# A nanobody against bacterial 5-formyltetrahydrofolate cyclo-ligase

The target is a bacterial 5-formyltetrahydrofolate cyclo-ligase.

Target sequence: MPKTTIRETLLRQRRRLPADQCMSLSLEIQSYLMALDLFREADTLALYSPVQNEVYTEALFAEARQQKKRIVYPRVCGDDLEFVEVVSRSDLVHGYFGVLEPGEGPRVDVGEIDLLVVPGVAFDRVGHRLGYGKGFYDRALRAAPQSCRLAGLCFDFQWMTALPYDAHDVRMHAVVTEAGCRYCEQSRQ

Starting nanobody, numbered sequentially along the chain: EVQLLESGGGLVQPGGSLRLSCAASGFDFRQYFMSWVRQAPGKGPEWVSGILIKYDIKYYARSVEGRFTISRDNSKNTLYLQMNSLRAEDTAVYYCAKLRGGKVSRNGSYFDHRGQGTLVTVSS

This is the structural model for those sequences.
């Protein structure tokens, strides 16, 4: 199945989620992630600002602040993402794509991120991710060191048996849905 | 055992204000996402606003954003909805609702419990 067809189908389905359902399922997903060692052990956490019924991340932000974690958010810079520290959600402003981005704050190298929480259109059982087709996360993920753990958040209907992928695509270490957390088998030599 | 008791509804003119209250008991109030849901005559339920009680994180439907404010008093286990700049389309029975913690009910609802509601009528 072509990537474009998968995107159109799943984004249409996600768009149709009622707001209360989106919030309720997002609370379950965030609760599952907060219970993982990946989250508890992370000192520097990257979150995303959800758009168009993506899984919400505000409870993750609030809990991470209570645990004194350093929290970063992506900002588009040319063709790439940079990560900027955020101490309050009021530090986020509208960016070029209508996505909330940090306006000011210290830049943080991707090599310093312990856990990167990643959005997507779909994820599969081995950790492949289908993005929106712009490549921003794909490039950022390729720059991340082995020590950076990757967690994809999606609703269960976005969880696929298999996705088309390229050899260069970075796989998630875990994918979390309202049905639970799924650790992805990593092909390590 | 879960009880949600809404109050504060009434008749008000367009542009007016009302403050709704919801007294909660029978569960650990701080651990839930609490919501206001409204139902206009002949229409299905519409989610209005919600709050993650533990973190004081607030959400609003686009139809009410900028006009309504959700809040809570943890010492009284009470949820509030301040409604300003009321319009005729805000006329509805308003329910306080407790989310079920992510499970979908047999009828597709994500709300575990709701109260009897309080009627808000906005009429000139």
């Amino acid at each position: 199945m072509p990537k474009t067809t998968i995107r159109e189908t799943l984004l249409r389905q996600r768009r149709r989620l009622p707001a209360d359902q989106c919030m309720s399922l997002s609370l379950e997903i965030q609760s599952y992630l907060m219970a993982l060692d990946l989250f508890r052990e992370a000192d520097t956490l990257a979150l995303y600002s959800p758009v168009q019924n993506e899984v919400y991340t505000e409870a993750l932000f609030a809990e991470a602040r209570q645990q004194k974690k350093r929290i970063v958010y992506p900002r588009v810079c040319g063709d790439d993402l940079e990560f900027v520290e955020v101490v309050s959600r009021s530090d986020l402003v509208h960016g070029y794509f209508g996505v909330l981005e940090p306006g000011e704050g210290p830049r943080v190298d991707v090599g310093e991120i312990d856990l990167l929480v990643v959005p997507g259109v779909a994820f599969d059982r081995v950790g492949h991710r289908l993005g929106y087709g712009k490549g921003f996360y794909d490039r950022a993920l390729r720059a991340a060191p082995q020590s950076c753990r990757l967690a994809g958040l999606c609703f269960d209907f976005q969880w696929m048996t298999a996705l088309p992928y390229d050899a260069h695509d970075v796989r998630m270490h875990a994918v979390v849905t309202e049905a639970g957390c799924r650790y992805c088998e990593q092909s390590r030599q | 055992e879960v009880q949600l008791l809404e109050s504060g509804g009434g008749l008000v003119q367009p542009g007016g204000s009302l403050r709704l209250s919801c007294a909660a008991s029978g569960f650990d109030f701080r651990q839930y996402f609490m919501s206001w849901v409204r139902q206009a005559p002949g229409k299905g339920p519409e989610w209005v606003s919600g709050i993650l009680i533990k973190y004081d994180i607030k959400y609003y439907a686009r139809s009410v954003e900028g006009r309504f404010t959700i809040s809570r008093d943890n010492s009284k286990n009470t949820l509030y909805l301040q409604m300003n700049s009321l319009r005729a389309e805000d006329t509805a029975v308003y329910y306080c609702a407790k989310l079920r913690g992510g499970k979908v009910s047999r009828n597709g609802s994500y709300f575990d419990h709701r109260g009897q509601g309080t009627l808000v009528t906005v009429s000139s």

Every structure and outcome here is a computed prediction, with nothing measured at the bench.

## The CDR3 and CDR2 loops

Round 1. The thing to know about proline in place of Gly108 is that it is predicted to weaken the interaction. This CDR3 glycine has no consistent contact with the target, yet with proline the nanobody cannot be placed reliably. Proline restricts the backbone, so the loop may need a shape that glycine allows. The starting design remains the parent, the best design so far and the basis for the next round.

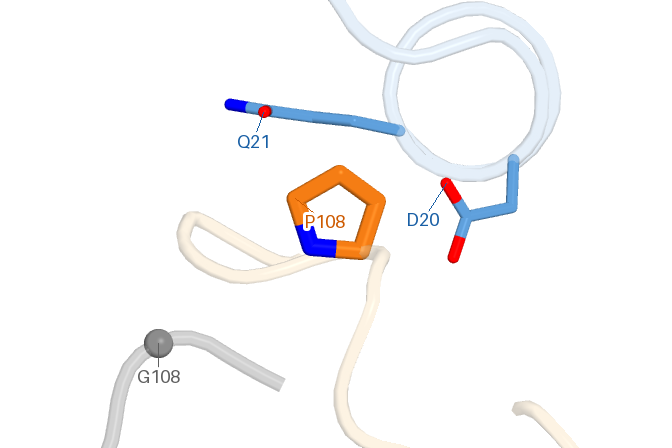
Proline (orange) in place of Gly108 (gray), overlaid on the parent's pose, with target Asp20 and Gln21 (blue). Dashes in these pictures mark polar contacts in a single prediction; only those that persist from model to model count as bonds in the text.

Round 2. Bottom line on tyrosine in place of Ile57 and histidine in place of Gly101: poorer predicted binding. In the parent, Ile57 of CDR2 rests against target Glu58, and Gly101 of CDR3 grazes target Glu28. The variant has no well-defined binding mode. Either new ring might be hard to accommodate, but their effects cannot be separated, and both are dropped.

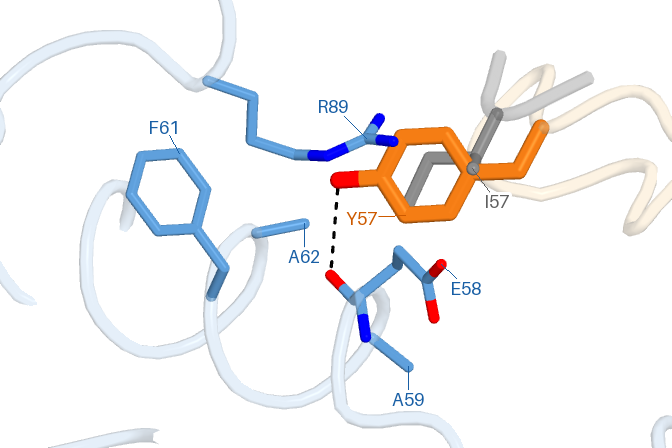
Tyrosine in place of Ile57, with target Glu58, Ala59, Phe61, Ala62 and Arg89.

Round 3. Methionine in place of Leu99 leaves the nanobody's modelled hold on the target tighter than the parent's. The leucine in CDR3 sits against target Ser24, whereas methionine only brushes that serine and target Asp20, so the contacts do not explain the gain. Perhaps the flexible, unbranched chain fits more easily. Met99 is carried forward.

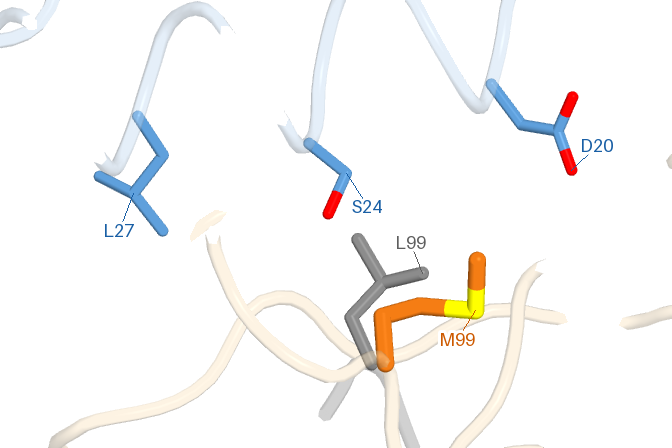
Methionine in place of Leu99, with target Asp20, Ser24 and Leu27.

Round 4. According to the structural model, aspartate in place of Leu52 decreases binding. This CDR2 leucine makes a hydrophobic contact with target Leu27, while aspartate scarcely reaches target Leu27 and Ala59. Nearby, binder Ile57 gains contact with target Ala59, but binder Tyr59 stops packing against target Glu58. A carboxylate is probably a poor partner for a nonpolar patch, where it sheds water with little in return. Leu52 stays.

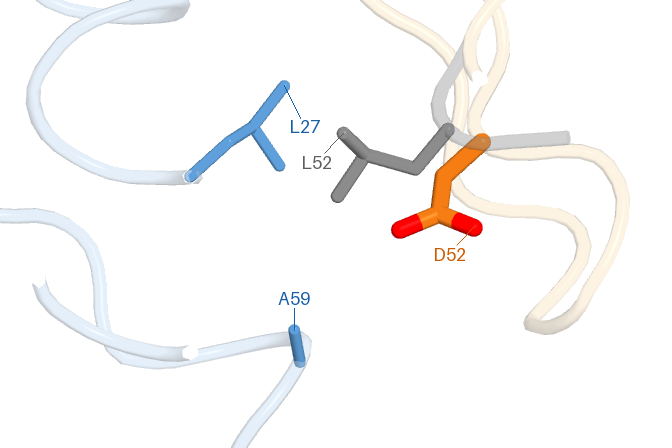
Aspartate in place of Leu52, with target Leu27 and Ala59.

## Around target Leu27 and Glu28

Round 5. When valine in place of Phe33 and arginine in place of Gly101 are introduced, the predicted complex is much tighter. In CDR1, Phe33 lies against target Met23 and Ser24, and the smaller valine meets target Met23 and Leu27. In CDR3, Gly101 only skims target Ser24 and Glu28, whereas arginine lies against target Leu27 and forms a salt bridge with Glu28. Its aliphatic stem and charged tip suit a leucine beside an acid.

Elsewhere, binder Leu52 picks up target Met23 and binder Met99 settles against target Asp20, while target Glu63 loses a salt bridge to binder Lys54 and packing from binder Tyr55. The arginine is an attractive explanation, but the gain belongs to the pair, and both enter the parent.

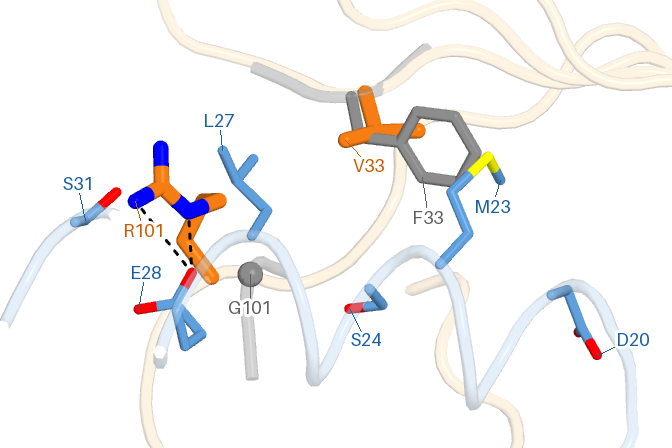
Valine in place of Phe33 and arginine in place of Gly101, with target Asp20, Met23, Ser24, Leu27, Glu28 and Ser31.

## Opposite target Glu63 and Asp20

Round 6. With histidine in place of Tyr55, the thing to know is that the computed interaction weakens sharply. This CDR2 tyrosine covers target Ala59 and Ala62 and hydrogen-bonds to target Glu63. With histidine, no convincing arrangement of the complex emerges. The shorter, more polar side chain probably cannot both cover the alanines and reach the carboxylate. The parent keeps Tyr55.

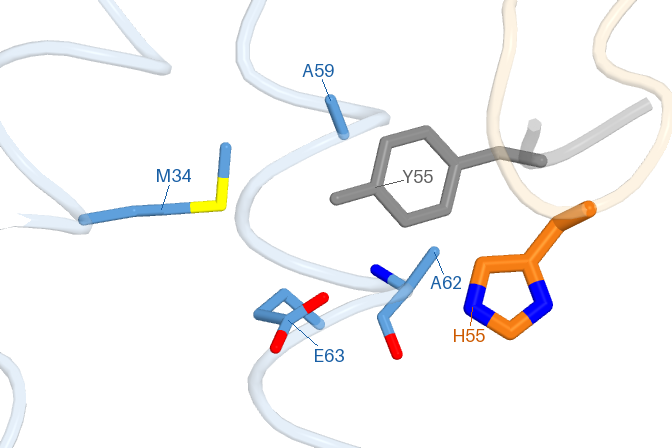
Histidine in place of Tyr55, overlaid on the parent's pose, with target Met34, Ala59, Ala62 and Glu63.

Round 7. The bottom line on tyrosine in place of Phe111 is greatly improved predicted binding. The CDR3 phenylalanine makes no lasting contact with the target, but tyrosine presses against target Asp20 and hydrogen-bonds to it. Binder Tyr55 also regains its packing against target Glu63. The only chemical addition is a hydroxyl, so the new bond is the likely source of the gain. Tyr111 joins the parent.

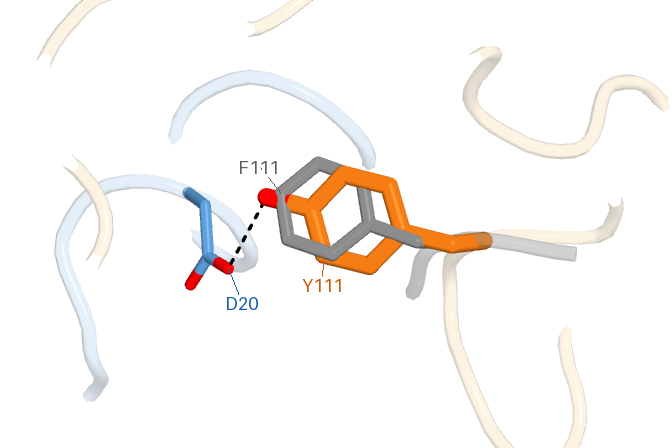
Tyrosine in place of Phe111, with target Asp20.

Round 8. Leucine in place of Ile51, together with phenylalanine in place of Tyr111, leaves the predicted grip far looser. Position 51 in CDR2 loses a glancing contact with target Met23, and position 111 loses both its hydrogen bond and its packing with target Asp20. Given round 7, removing the hydroxyl could account for much of the drop, though the leucine may contribute. Neither is kept.

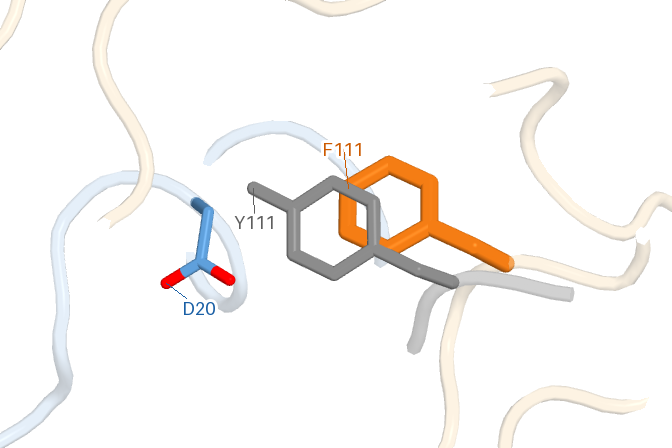
Phenylalanine in place of Tyr111, with target Asp20.

## The CDR3 backbone beside target Glu28

Round 9. In the model, lysine in place of Gly102 decreases binding substantially. The glycine hydrogen-bonds to target Glu28 through its backbone, whereas lysine, despite its complementary charge, hardly meets that residue. Next door, binder Arg101 loses its packing against target Leu27 and the hydrogen bond it makes to target Ser31 in the parent. Glycine seems to permit a loop shape that positions both residues, and it stays.

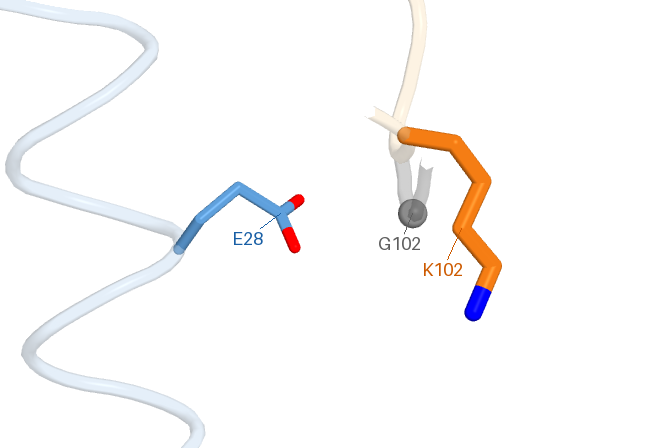
Lysine in place of Gly102, with target Glu28.

## CDR2 along target residues 56 to 63

Round 10. What matters about leucine in place of Tyr55 is that it is expected to weaken the interaction greatly. The parent's tyrosine lies across target Ala59, Ala62 and Glu63 and hydrogen-bonds to the glutamate, while the variant finds no dependable position on the target. Leucine has neither ring nor hydroxyl, which suggests that hydrophobicity alone is insufficient here. The parent is unchanged.

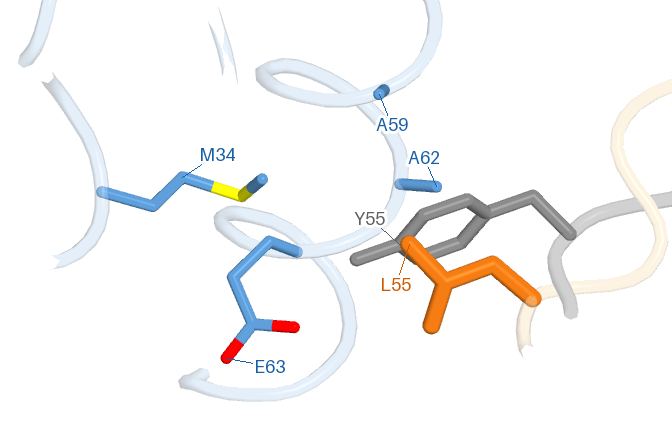
Leucine in place of Tyr55, with target Met34, Ala59, Ala62 and Glu63.

Round 11. With proline in place of Tyr55 and glutamine in place of Arg101, the modelled complex is much weaker. Proline cannot reproduce the tyrosine's hydrogen bond to target Glu63, and neutral glutamine cannot form the arginine's salt bridge with target Glu28. The variant's placement is too uncertain to read contacts from. Other replacements of Tyr55 are costly on their own, so this says little about the glutamine. Both are discarded.

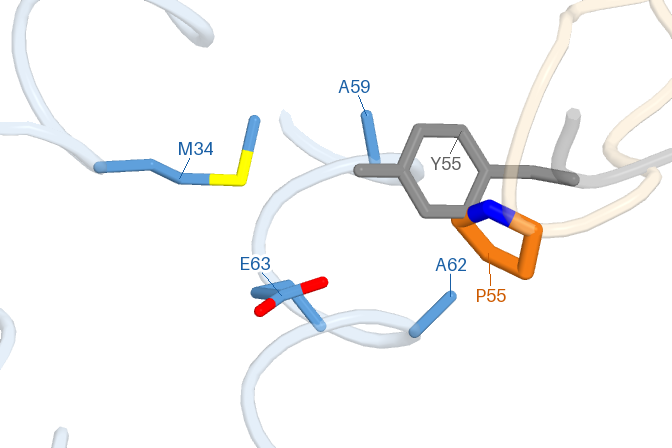
Proline in place of Tyr55, with target Met34, Ala59, Ala62 and Glu63.

Round 12. The upshot of leucine in place of Ile51 and phenylalanine in place of Tyr59 is poorer computed binding. Phenylalanine still meets target Met23 and Tyr56 but loses the tyrosine's packing and hydrogen bond with target Glu58. Position 51 again loses its light touch on target Met23. Binder Val33 slips off target Leu27 and binder Leu52 off target Met23, although binder Ile57 gains target Ala59. The missing hydroxyl is a plausible cause, but neither substitution is tested alone. The parent stands.

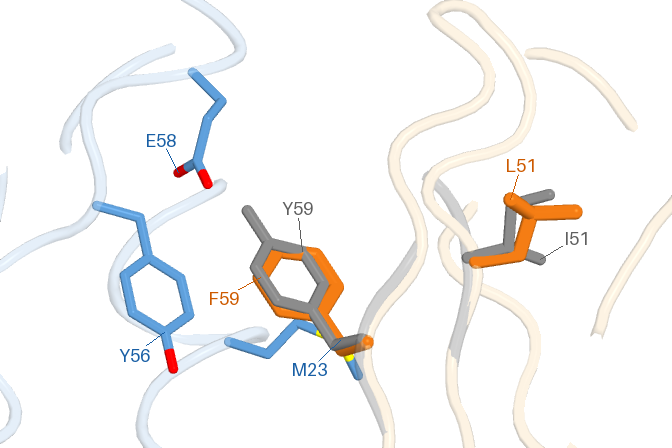
Phenylalanine in place of Tyr59 and leucine in place of Ile51, with target Met23, Tyr56 and Glu58.

## Around the target helix bearing Met23

Round 13. Histidine in place of Arg106 and alanine in place of Tyr110 leave the predicted hold about as it was. Neither residue at position 106 of CDR3 engages the target consistently. Alanine gives up the tyrosine's contacts with target Gln21 and Leu25, so that packing appears dispensable, unless the histidine compensates. The parent is retained.

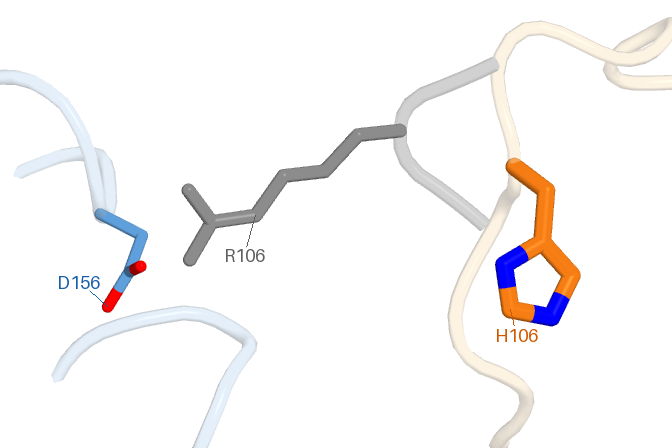
Histidine in place of Arg106, with target Asp156.

Round 14. According to the prediction, tyrosine in place of Gly50 and tyrosine in place of Arg100 decrease binding steeply. In the parent, Gly50 just reaches target Met23, and Arg100 brushes target Ser24 and Glu28. The variant has no clear bound orientation. A large ring replacing glycine could crowd the interface, and losing arginine removes a positive charge near an acid, but either could be responsible. Neither is adopted.

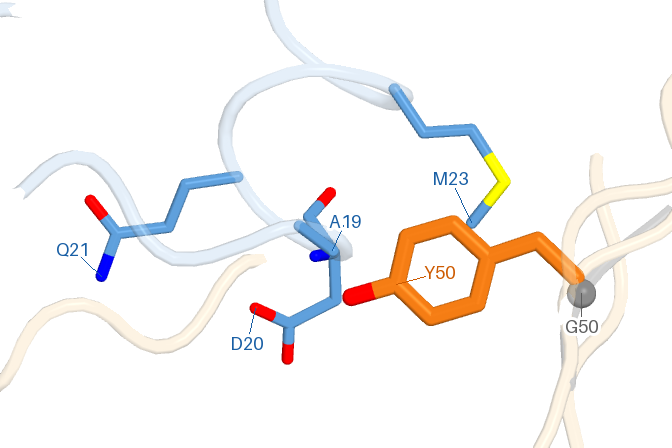
Tyrosine in place of Gly50, overlaid on the parent's pose, with target Ala19, Asp20, Gln21 and Met23.

Round 15. Once glutamine in place of Ile57 and tryptophan in place of Tyr59 are introduced, the computed complex is far weaker. Glutamine rests against target Glu58 as isoleucine does. Tryptophan keeps target Met23 and Tyr56 but, like phenylalanine, loses the packing and hydrogen bond with Glu58. Binder Leu52 and Met99 also lose their packing against target Met23, as does binder Tyr55 against target Glu63. The larger ring may displace its neighbours, though the glutamine's share is unknown. The parent stays.

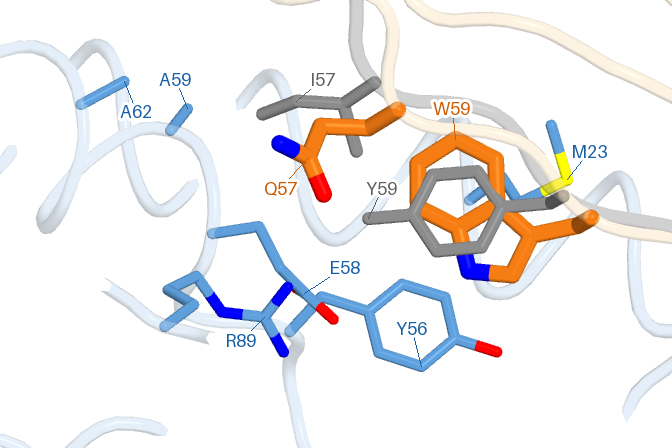
Tryptophan in place of Tyr59 and glutamine in place of Ile57, with target Met23, Tyr56, Glu58, Ala59, Ala62 and Arg89.

## The whole interface

The best design overall comes from round 7 and carries Val33, Met99, Arg101 and Tyr111. Its interface is modelled with confidence, and it is predicted to bind far better than the starting nanobody.

Final sequence: EVQLLESGGGLVQPGGSLRLSCAASGFDFRQYVMSWVRQAPGKGPEWVSGILIKYDIKYYARSVEGRFTISRDNSKNTLYLQMNSLRAEDTAVYYCAKMRRGKVSRNGSYYDHRGQGTLVTVSS

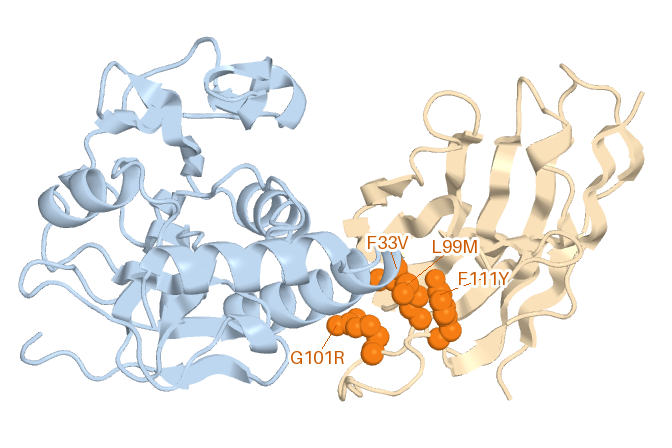
The final complex, with the target in pale blue, the nanobody in pale orange and the side chains that differ from the start as orange spheres.

The predictions favor nonpolar cover for target Met23 and Leu27. Binder Val33 meets both, Leu52, Met99 and framework Trp47 gather around the methionine, and Arg101 lies against the leucine. They also favor a well-placed partner for each of the target's acids at this site: binder Tyr111 for Asp20, Arg101 and the Gly102 backbone for Glu28, Tyr59 for Glu58, and Tyr55 for Glu63. Single substitutions make the strongest case for Tyr55, Tyr111 and Gly102, while support for Val33, Tyr59 and Arg101 comes from paired changes. Binder positions 106 and 110 look more tolerant.

On the binder, the predictions argue against aspartate at position 52, proline at 108, lysine at 102, and tyrosines at 50 and 100 together. Most consistently, they disfavor replacing a tyrosine that hydrogen-bonds to a target acid, even with another aromatic residue.